A proline sits in an exposed loop of this bacterial acylphosphatase, beside a valine and a glycine, offering a binder a nonpolar ring and bare backbone to work with. Our binder is a 120-residue nanobody, numbered sequentially along its chain rather than by an antibody scheme. All structures and outcomes here are computational estimates, and nothing has been measured.

The target is: MVRIRTYLSGIVQGVGMRYYVSRLANRFDITGYVKNLPDGRVEIIAEGPENQIRTFLERIKKTPVGSIDNIETEWEPYKNEFTQFEVRF

The starting nanobody is: QVQLQESGGGLVQAGGSLRLSCAASGSISDFFYHGWYRQAPGKQRELVAAILSSGRTGYANSVKGRFTISRDNAANTVYLQMNSLKPEDTAVYYCNVFDFLGKYGGGVYWGQGTQVTVSS

Co-folded model of the target and the binder:
């Protein structure tokens, strides 16, 4: 089990990105949240099996909505903080 | 299901203009996101322009100032006005929509594509 903190930059807000990311996460054993930040980025906190987290991130890179210019991912100690994956406001 | 059909592609000389159209089988007002993408041979599909239901737009840096995306709800059509075309703009252009409210099944739907060729 691993934890990530990922930031998406580009044309990522207001394009349905949070909804897309949430639906994608539900195909995996992943918990956490996705949130729009005031600076125009999208923040993703996710916990789950490492192989599934890596596949989830690869699928996000190929987003069919918006455009991602940069992805920053920080790997953090697993906390078992979440019970589901949700969109936060 | 949503069906999309692009039109308006063709052959144009560098510096010329084209307007692409994307017609949908459902009402375009039902979608929060419309995108135009392009794919040149041997390259990955890339975003060109996007328009939100709010009217906000976004553009790839390579087309800013030259291309304009717009919606016409009365014509039920999304347009891409392409001005000052360059040979580097040569690609198949695709439109898409994202049905994130689930009215049509919740998916991302793509058109078949229209070829744009810009000769030097």
């Amino acid at each position: 089990m691993v934890r990530i903190r990922t930031y998406l930059s580009g044309i990522v807000q207001g394009v349905g990105m949070r909804y897309y990311v949430s639906r994608l996460a539900n195909r995996f054993d992943i918990t956490g949240y996705v949130k729009n930040l005031p600076d125009g980025r999208v923040e993703i906190i996710a916990e789950g099996p490492e192989n599934q987290i890596r596949t989830f991130l690869e699928r996000i890179k190929k987003t069919p909505v918006g455009s991602i210019d940069n992805i920053e991912t920080e790997w953090e100690p697993y906390k078992n903080e979440f019970t589901q994956f949700e969109v936060r406001f | 299901q949503v069906q999309l059909q692009e039109s308006g592609g063709g052959l144009v000389q560098a510096g010329g203009s084209l307007r692409l159209s994307c017609a949908a089988s459902g009402s375009i007002s039902d979608f929060f996101y419309h995108g135009w993408y392009r794919q040149a041979p041997g390259k990955q599909r890339e975003l060109v322009a996007a328009i939100l239901s709010s009217g906000r737009t976004g553009y790839a840096n390579s087309v800013k100032g030259r291309f304009t995306i717009s919606r016409d709800n009365a014509a039920n059509t999304v347009y891409l006005q392409m001005n000052s075309l360059k040979p580097e703009d040569t690609a198949v252009y695709y439109c898409n929509v994202f049905d994130f409210l689930g009215k049509y099944g919740g998916g991302v739907y793509w058109g078949q594509g229209t070829q744009v060729t810009v000769s030097s």

That proline is the target's P64. Its loop runs on to S67, with a second loop (I11 to G16) and a helix bearing Y19, Y20 and R23 alongside. The nanobody meets them with all three CDRs and part of its framework. Each mutant is made from the running best and compared with it.

The first mutant, Y to R at position 33 in CDR1, is a predicted loss. The tyrosine lies against the target's V15, V65 and G66 and hydrogen-bonds to the G66 backbone, whereas with arginine the model cannot place the binder reliably. A flexible, charged chain probably suits this nonpolar spot poorly.

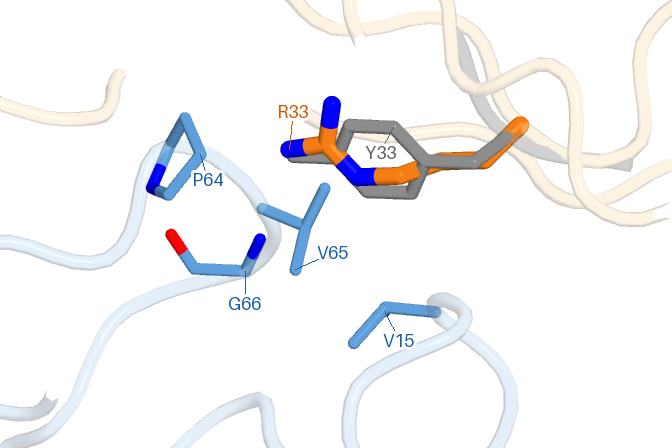
Y to R at binder position 33, overlaid on the earlier pose near target V15 and P64 to G66, with the old side chain gray, the new orange and the target blue. The close-ups each come from a single predicted structure, whose polar contacts are dashed; only those that persist from model to model count as bonds in the text.

With G to D at position 58 in CDR2, the nanobody is less likely to bind, by the model. The glycine only grazes the target's I11, and the aspartate leaves no dependable pose. There may be little room for a carboxylate beside that hydrophobic side chain.

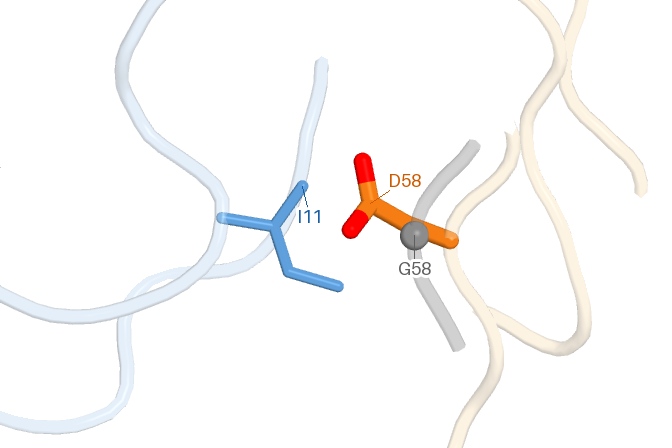
G to D at binder position 58, with target I11.

Y to Q at position 33 gives a predicted loss, and the docking becomes uncertain. Glutamine can donate a hydrogen bond, but presumably cannot replace the flat ring against the target's V15 and V65.

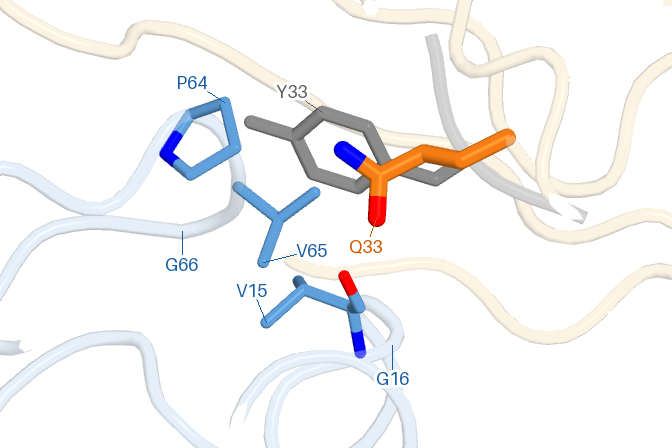
Y to Q at binder position 33, with target V15, G16 and P64 to G66.

Changing L to Y at position 52 in CDR2 makes binding less likely, by the model. The leucine rests on the target's G14 and V15, while the mutant has no convincing pose. A larger, rigid ring may not fit so close to the loop's backbone.

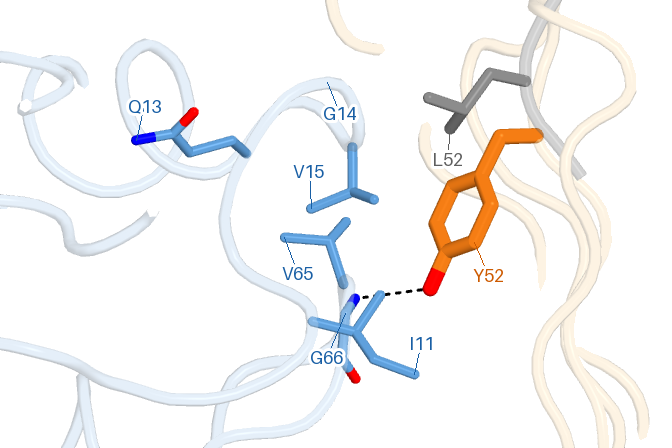
L to Y at binder position 52, with target I11, Q13 to V15, V65 and G66.

N to G at position 96 in CDR3 comes out as a predicted loss. The asparagine hydrogen-bonds to the backbone of the target's P64, and with glycine the complex is no longer placed with confidence. Losing the amide or loosening the base of CDR3 could each contribute.

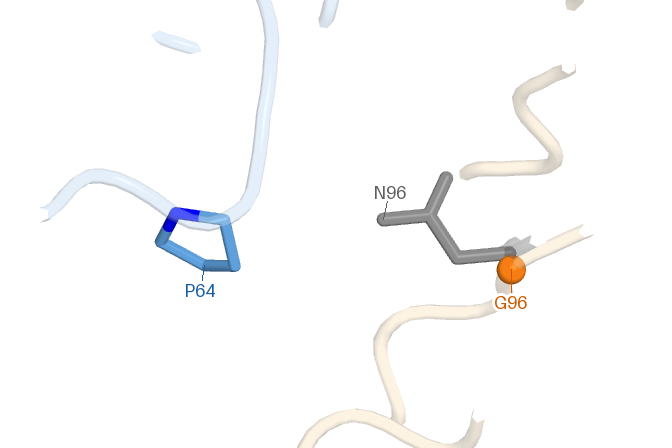
N to G at binder position 96, with target P64.

For Y to F at position 33, the result is a predicted loss, with no trustworthy pose. Phenylalanine keeps the ring and removes only the hydroxyl, which suggests that the hydrogen bond to the target's G66 matters in its own right.

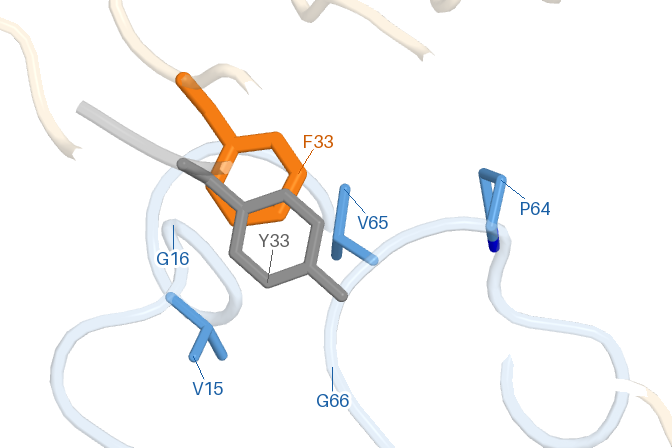
Y to F at binder position 33, with target V15, G16 and P64 to G66.

The mutant with Y to I at position 33 is less likely to bind, by the model, and its placement is unresolved. Isoleucine is hydrophobic but short and branched, with no donor for the target's G66. Taken together, the substitutions here suggest a need for both ring and hydroxyl.

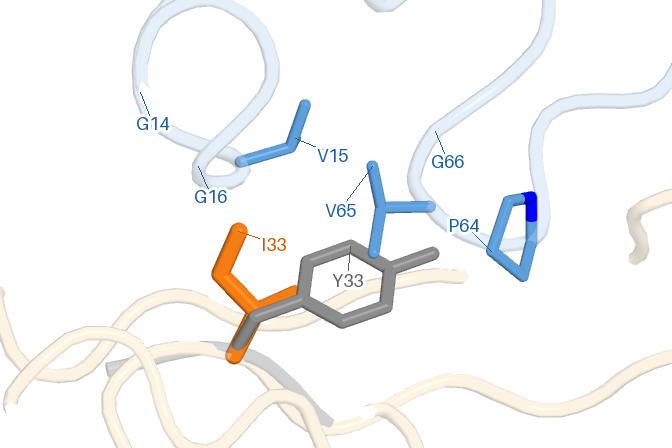
Y to I at binder position 33, overlaid on the earlier pose near target G14 to G16 and P64 to G66.

Y to H at position 59 in CDR2 leaves predicted binding about level. Either residue merely brushes the target's I11, as expected at the rim. Elsewhere, binder F100 picks up the target's R23 while binder F98 lets go of its Y19. The starting design remains the running best.

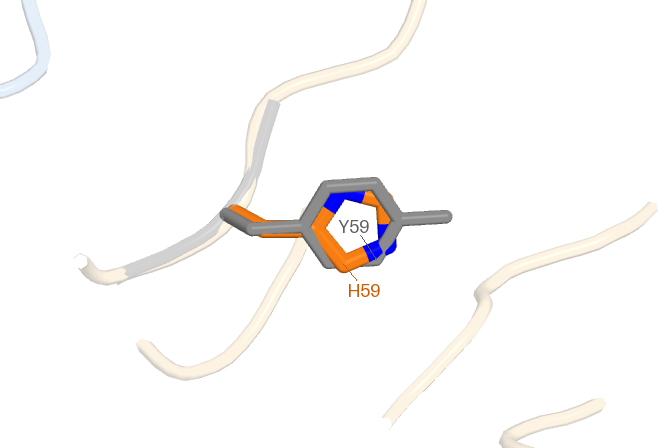
Y to H at binder position 59, with the old binder overlaid on the new pose and no target residue near enough to draw.

Y to D at position 104 in CDR3 brings a predicted gain and becomes the running best. The tyrosine has no consistent partner, whereas the aspartate makes a backbone-mediated hydrogen bond with the target's R59. The pose also shifts. Binder L52 reaches target G16, F98 reaches P64, and binder R56 comes near target R18. Meanwhile binder L47, F98 and G106 release target S67, Y19 and R23, respectively. An acidic residue plausibly suits this arginine-rich flank, though the gain may belong to the whole rearrangement.

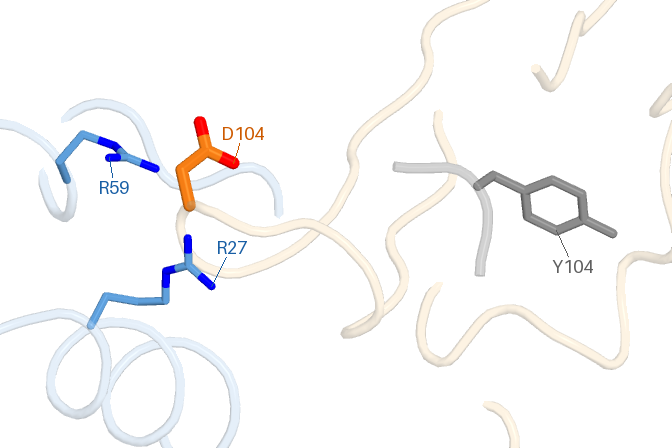
Y to D at binder position 104, with target R27 and R59 and the old binder overlaid on the new pose.

On that background, F to L at position 98 in CDR3 is a predicted loss. Leucine touches the same target residues, Y20, P64 and V65, although binder F32 loses a contact with target G16. The contacts explain little, but an aromatic face may fill the space between tyrosine and proline better.

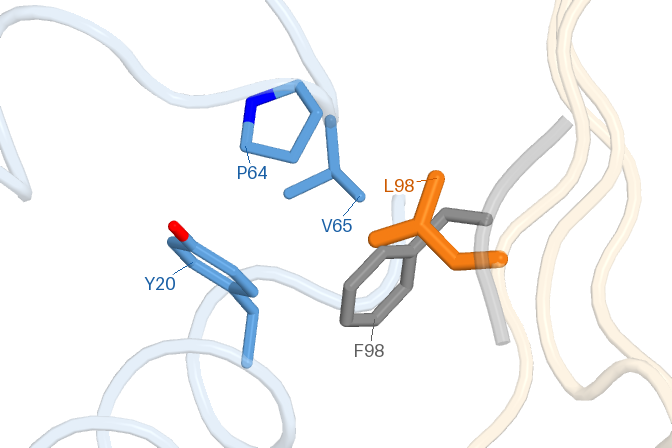
F to L at binder position 98, with target Y20, P64 and V65.

R to P at position 56 in CDR2 makes the nanobody more likely to bind, by the model, and joins D104 in the running best. The arginine sits near the like charge of the target's R18, while the proline settles against its G14. Relief of repulsion and a stiffer loop are both plausible causes. Binder F31, L47 and L52 gain contacts with target Y19, S67 and G14, respectively. Binder F32 leaves target G16, and binder Y37 and N96 give up their hydrogen bonds to the G66 and P64 backbone.

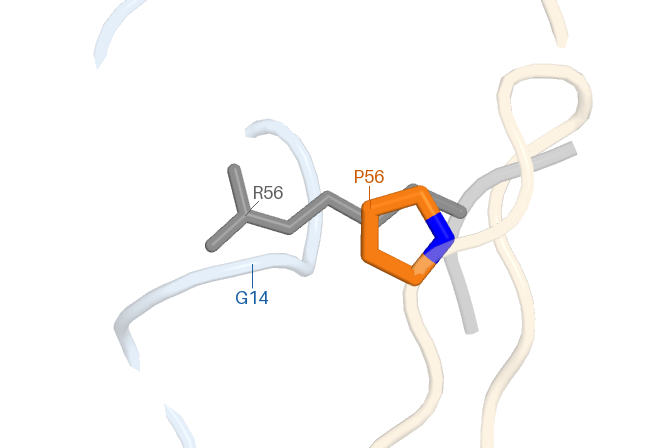
R to P at binder position 56, with target G14.

V to L at position 108 in CDR3 yields a predicted gain, so the running best now carries D104, P56 and L108. In this pose valine scarcely reaches the target's P64, whereas leucine packs against the ring. The extra nonpolar reach is the likely benefit, even though binder L52 slips off target G14.

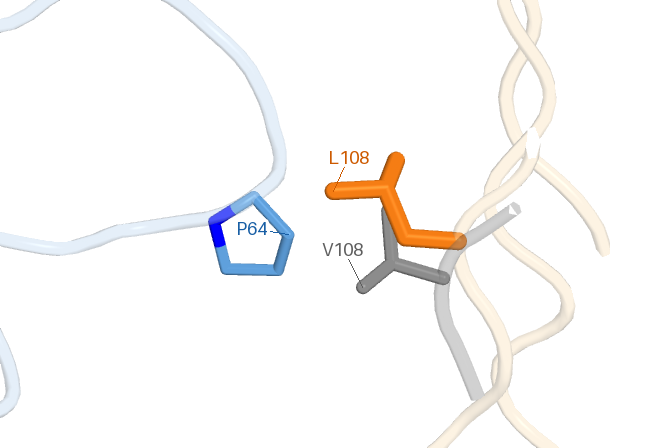
V to L at binder position 108, with target P64.

With F to V at position 100 in CDR3, binding is less likely, by the model. The phenylalanine spans the target's G16, Y19 and V65, and valine loses all of that, keeping only the backbone hydrogen bond to target R23. New contacts from binder G102 to that arginine and from binder L52 to target G14 apparently cannot make up for the ring.

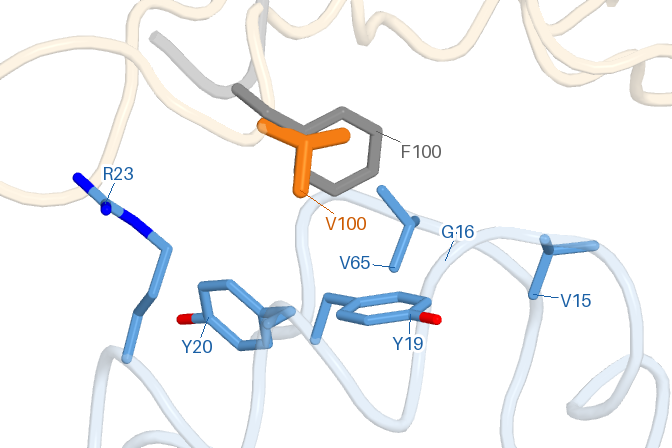
F to V at binder position 100, with target V15, G16, Y19, Y20, R23 and V65.

Swapping L to I at position 101 in CDR3 produces a predicted loss. Leucine only skims the target's Y19 and R23, and isoleucine has no lasting contact. Binder F31, Y33 and F100 lose their packing on target Y19, G66 and G16, respectively, while binder F32 finds G16 and Y19 and F100 finds Y20. Branching next to the backbone may reshape CDR3 and unsettle its neighbours.

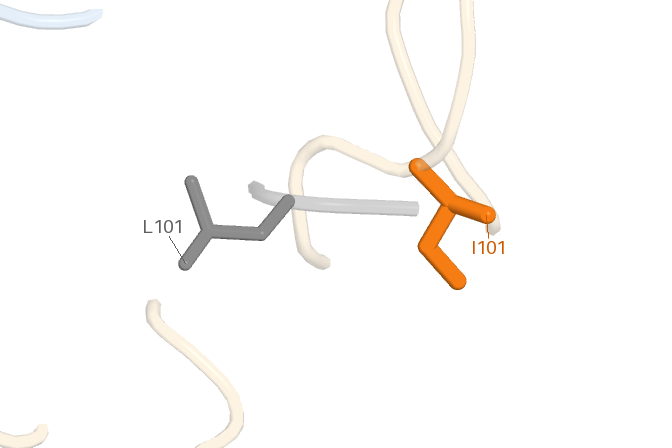
L to I at binder position 101, with the old binder overlaid on the new pose and no target residue near enough to draw.

F to L at position 31 in CDR1 makes no appreciable predicted difference, and the running best stands. Leucine gives up the ring's contact with the target's Y19, while binder L52 regains target G14. That aromatic contact seems dispensable.

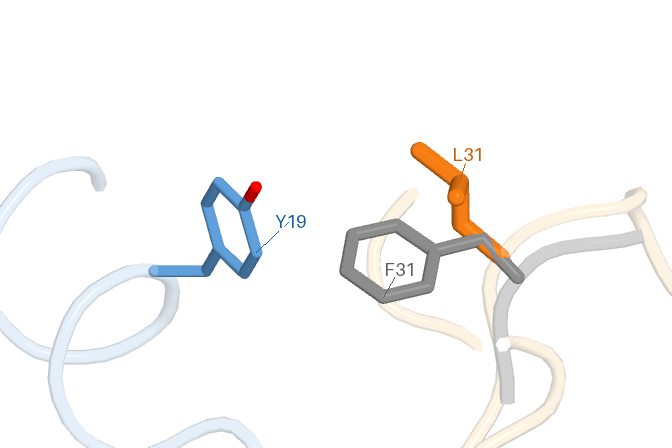
F to L at binder position 31, with target Y19.

N to V at position 96 is a large predicted loss. By now the asparagine makes only glancing contact with the target's P64. Valine makes none consistently, and binder L52 returns to target G14. Such small differences do not explain the drop. Since glycine also fares worse here, asparagine may support the base of CDR3 or suit the polar backbone nearby.

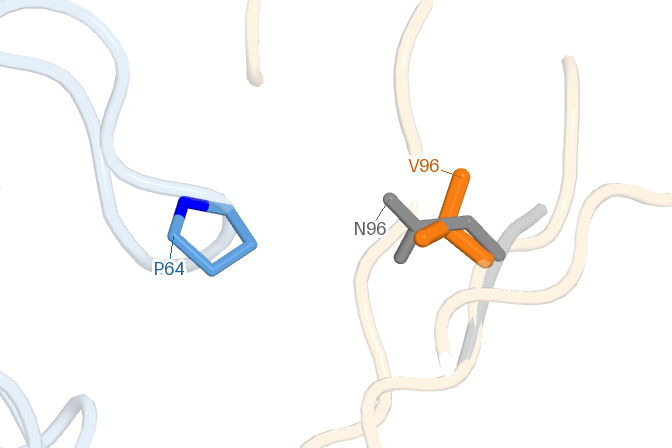
N to V at binder position 96, with target P64.

The best design overall combines Y to D at position 104, R to P at position 56 and V to L at position 108. It is a large predicted gain over the start, with a confidently modelled interface. In this complex the backbone-mediated hydrogen bond at binder D104 goes to the target's R27 rather than R59, so its exact partner is uncertain.

Its sequence is: QVQLQESGGGLVQAGGSLRLSCAASGSISDFFYHGWYRQAPGKQRELVAAILSSGPTGYANSVKGRFTISRDNAANTVYLQMNSLKPEDTAVYYCNVFDFLGKDGGGLYWGQGTQVTVSS

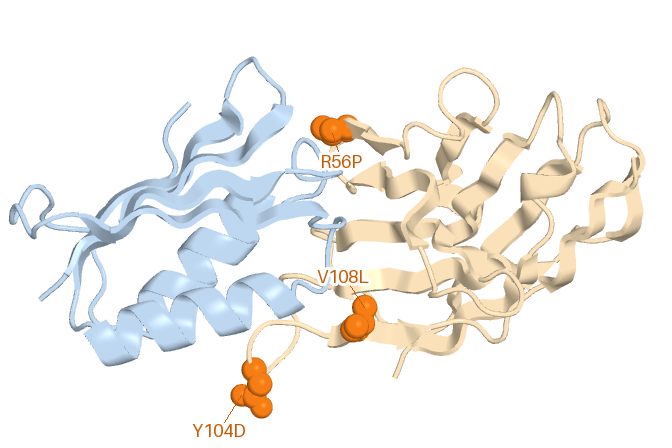
The whole final complex, with the target pale blue, the binder pale orange and the side chains that differ from the start as orange spheres.

For this target, the predictions favor close nonpolar cover of both loops and the neighbouring helix. In the binder, that means a tyrosine at 33 to lie on target V15 and V65 and hydrogen-bond to G66, and aromatic rings at 98 and 100 to bridge target Y19 and Y20 to the P64 loop. Leucine at 108 reaches target P64, leucine at 52 fits against V15 and G16, and proline at 56 sits on G14. Framework L47, never varied, covers target I11, G66 and S67. Aspartate is preferred to tyrosine at 104, facing the target's arginines, and N96, G58 and L101 are best kept despite their light contacts. Binder positions 31 and 59 tolerate the changes tried. The predictions argue against a positive charge near target R18, a bulky ring at 52, an acid at 58, smaller aliphatic replacements for the central aromatics and, most strongly, valine at 96.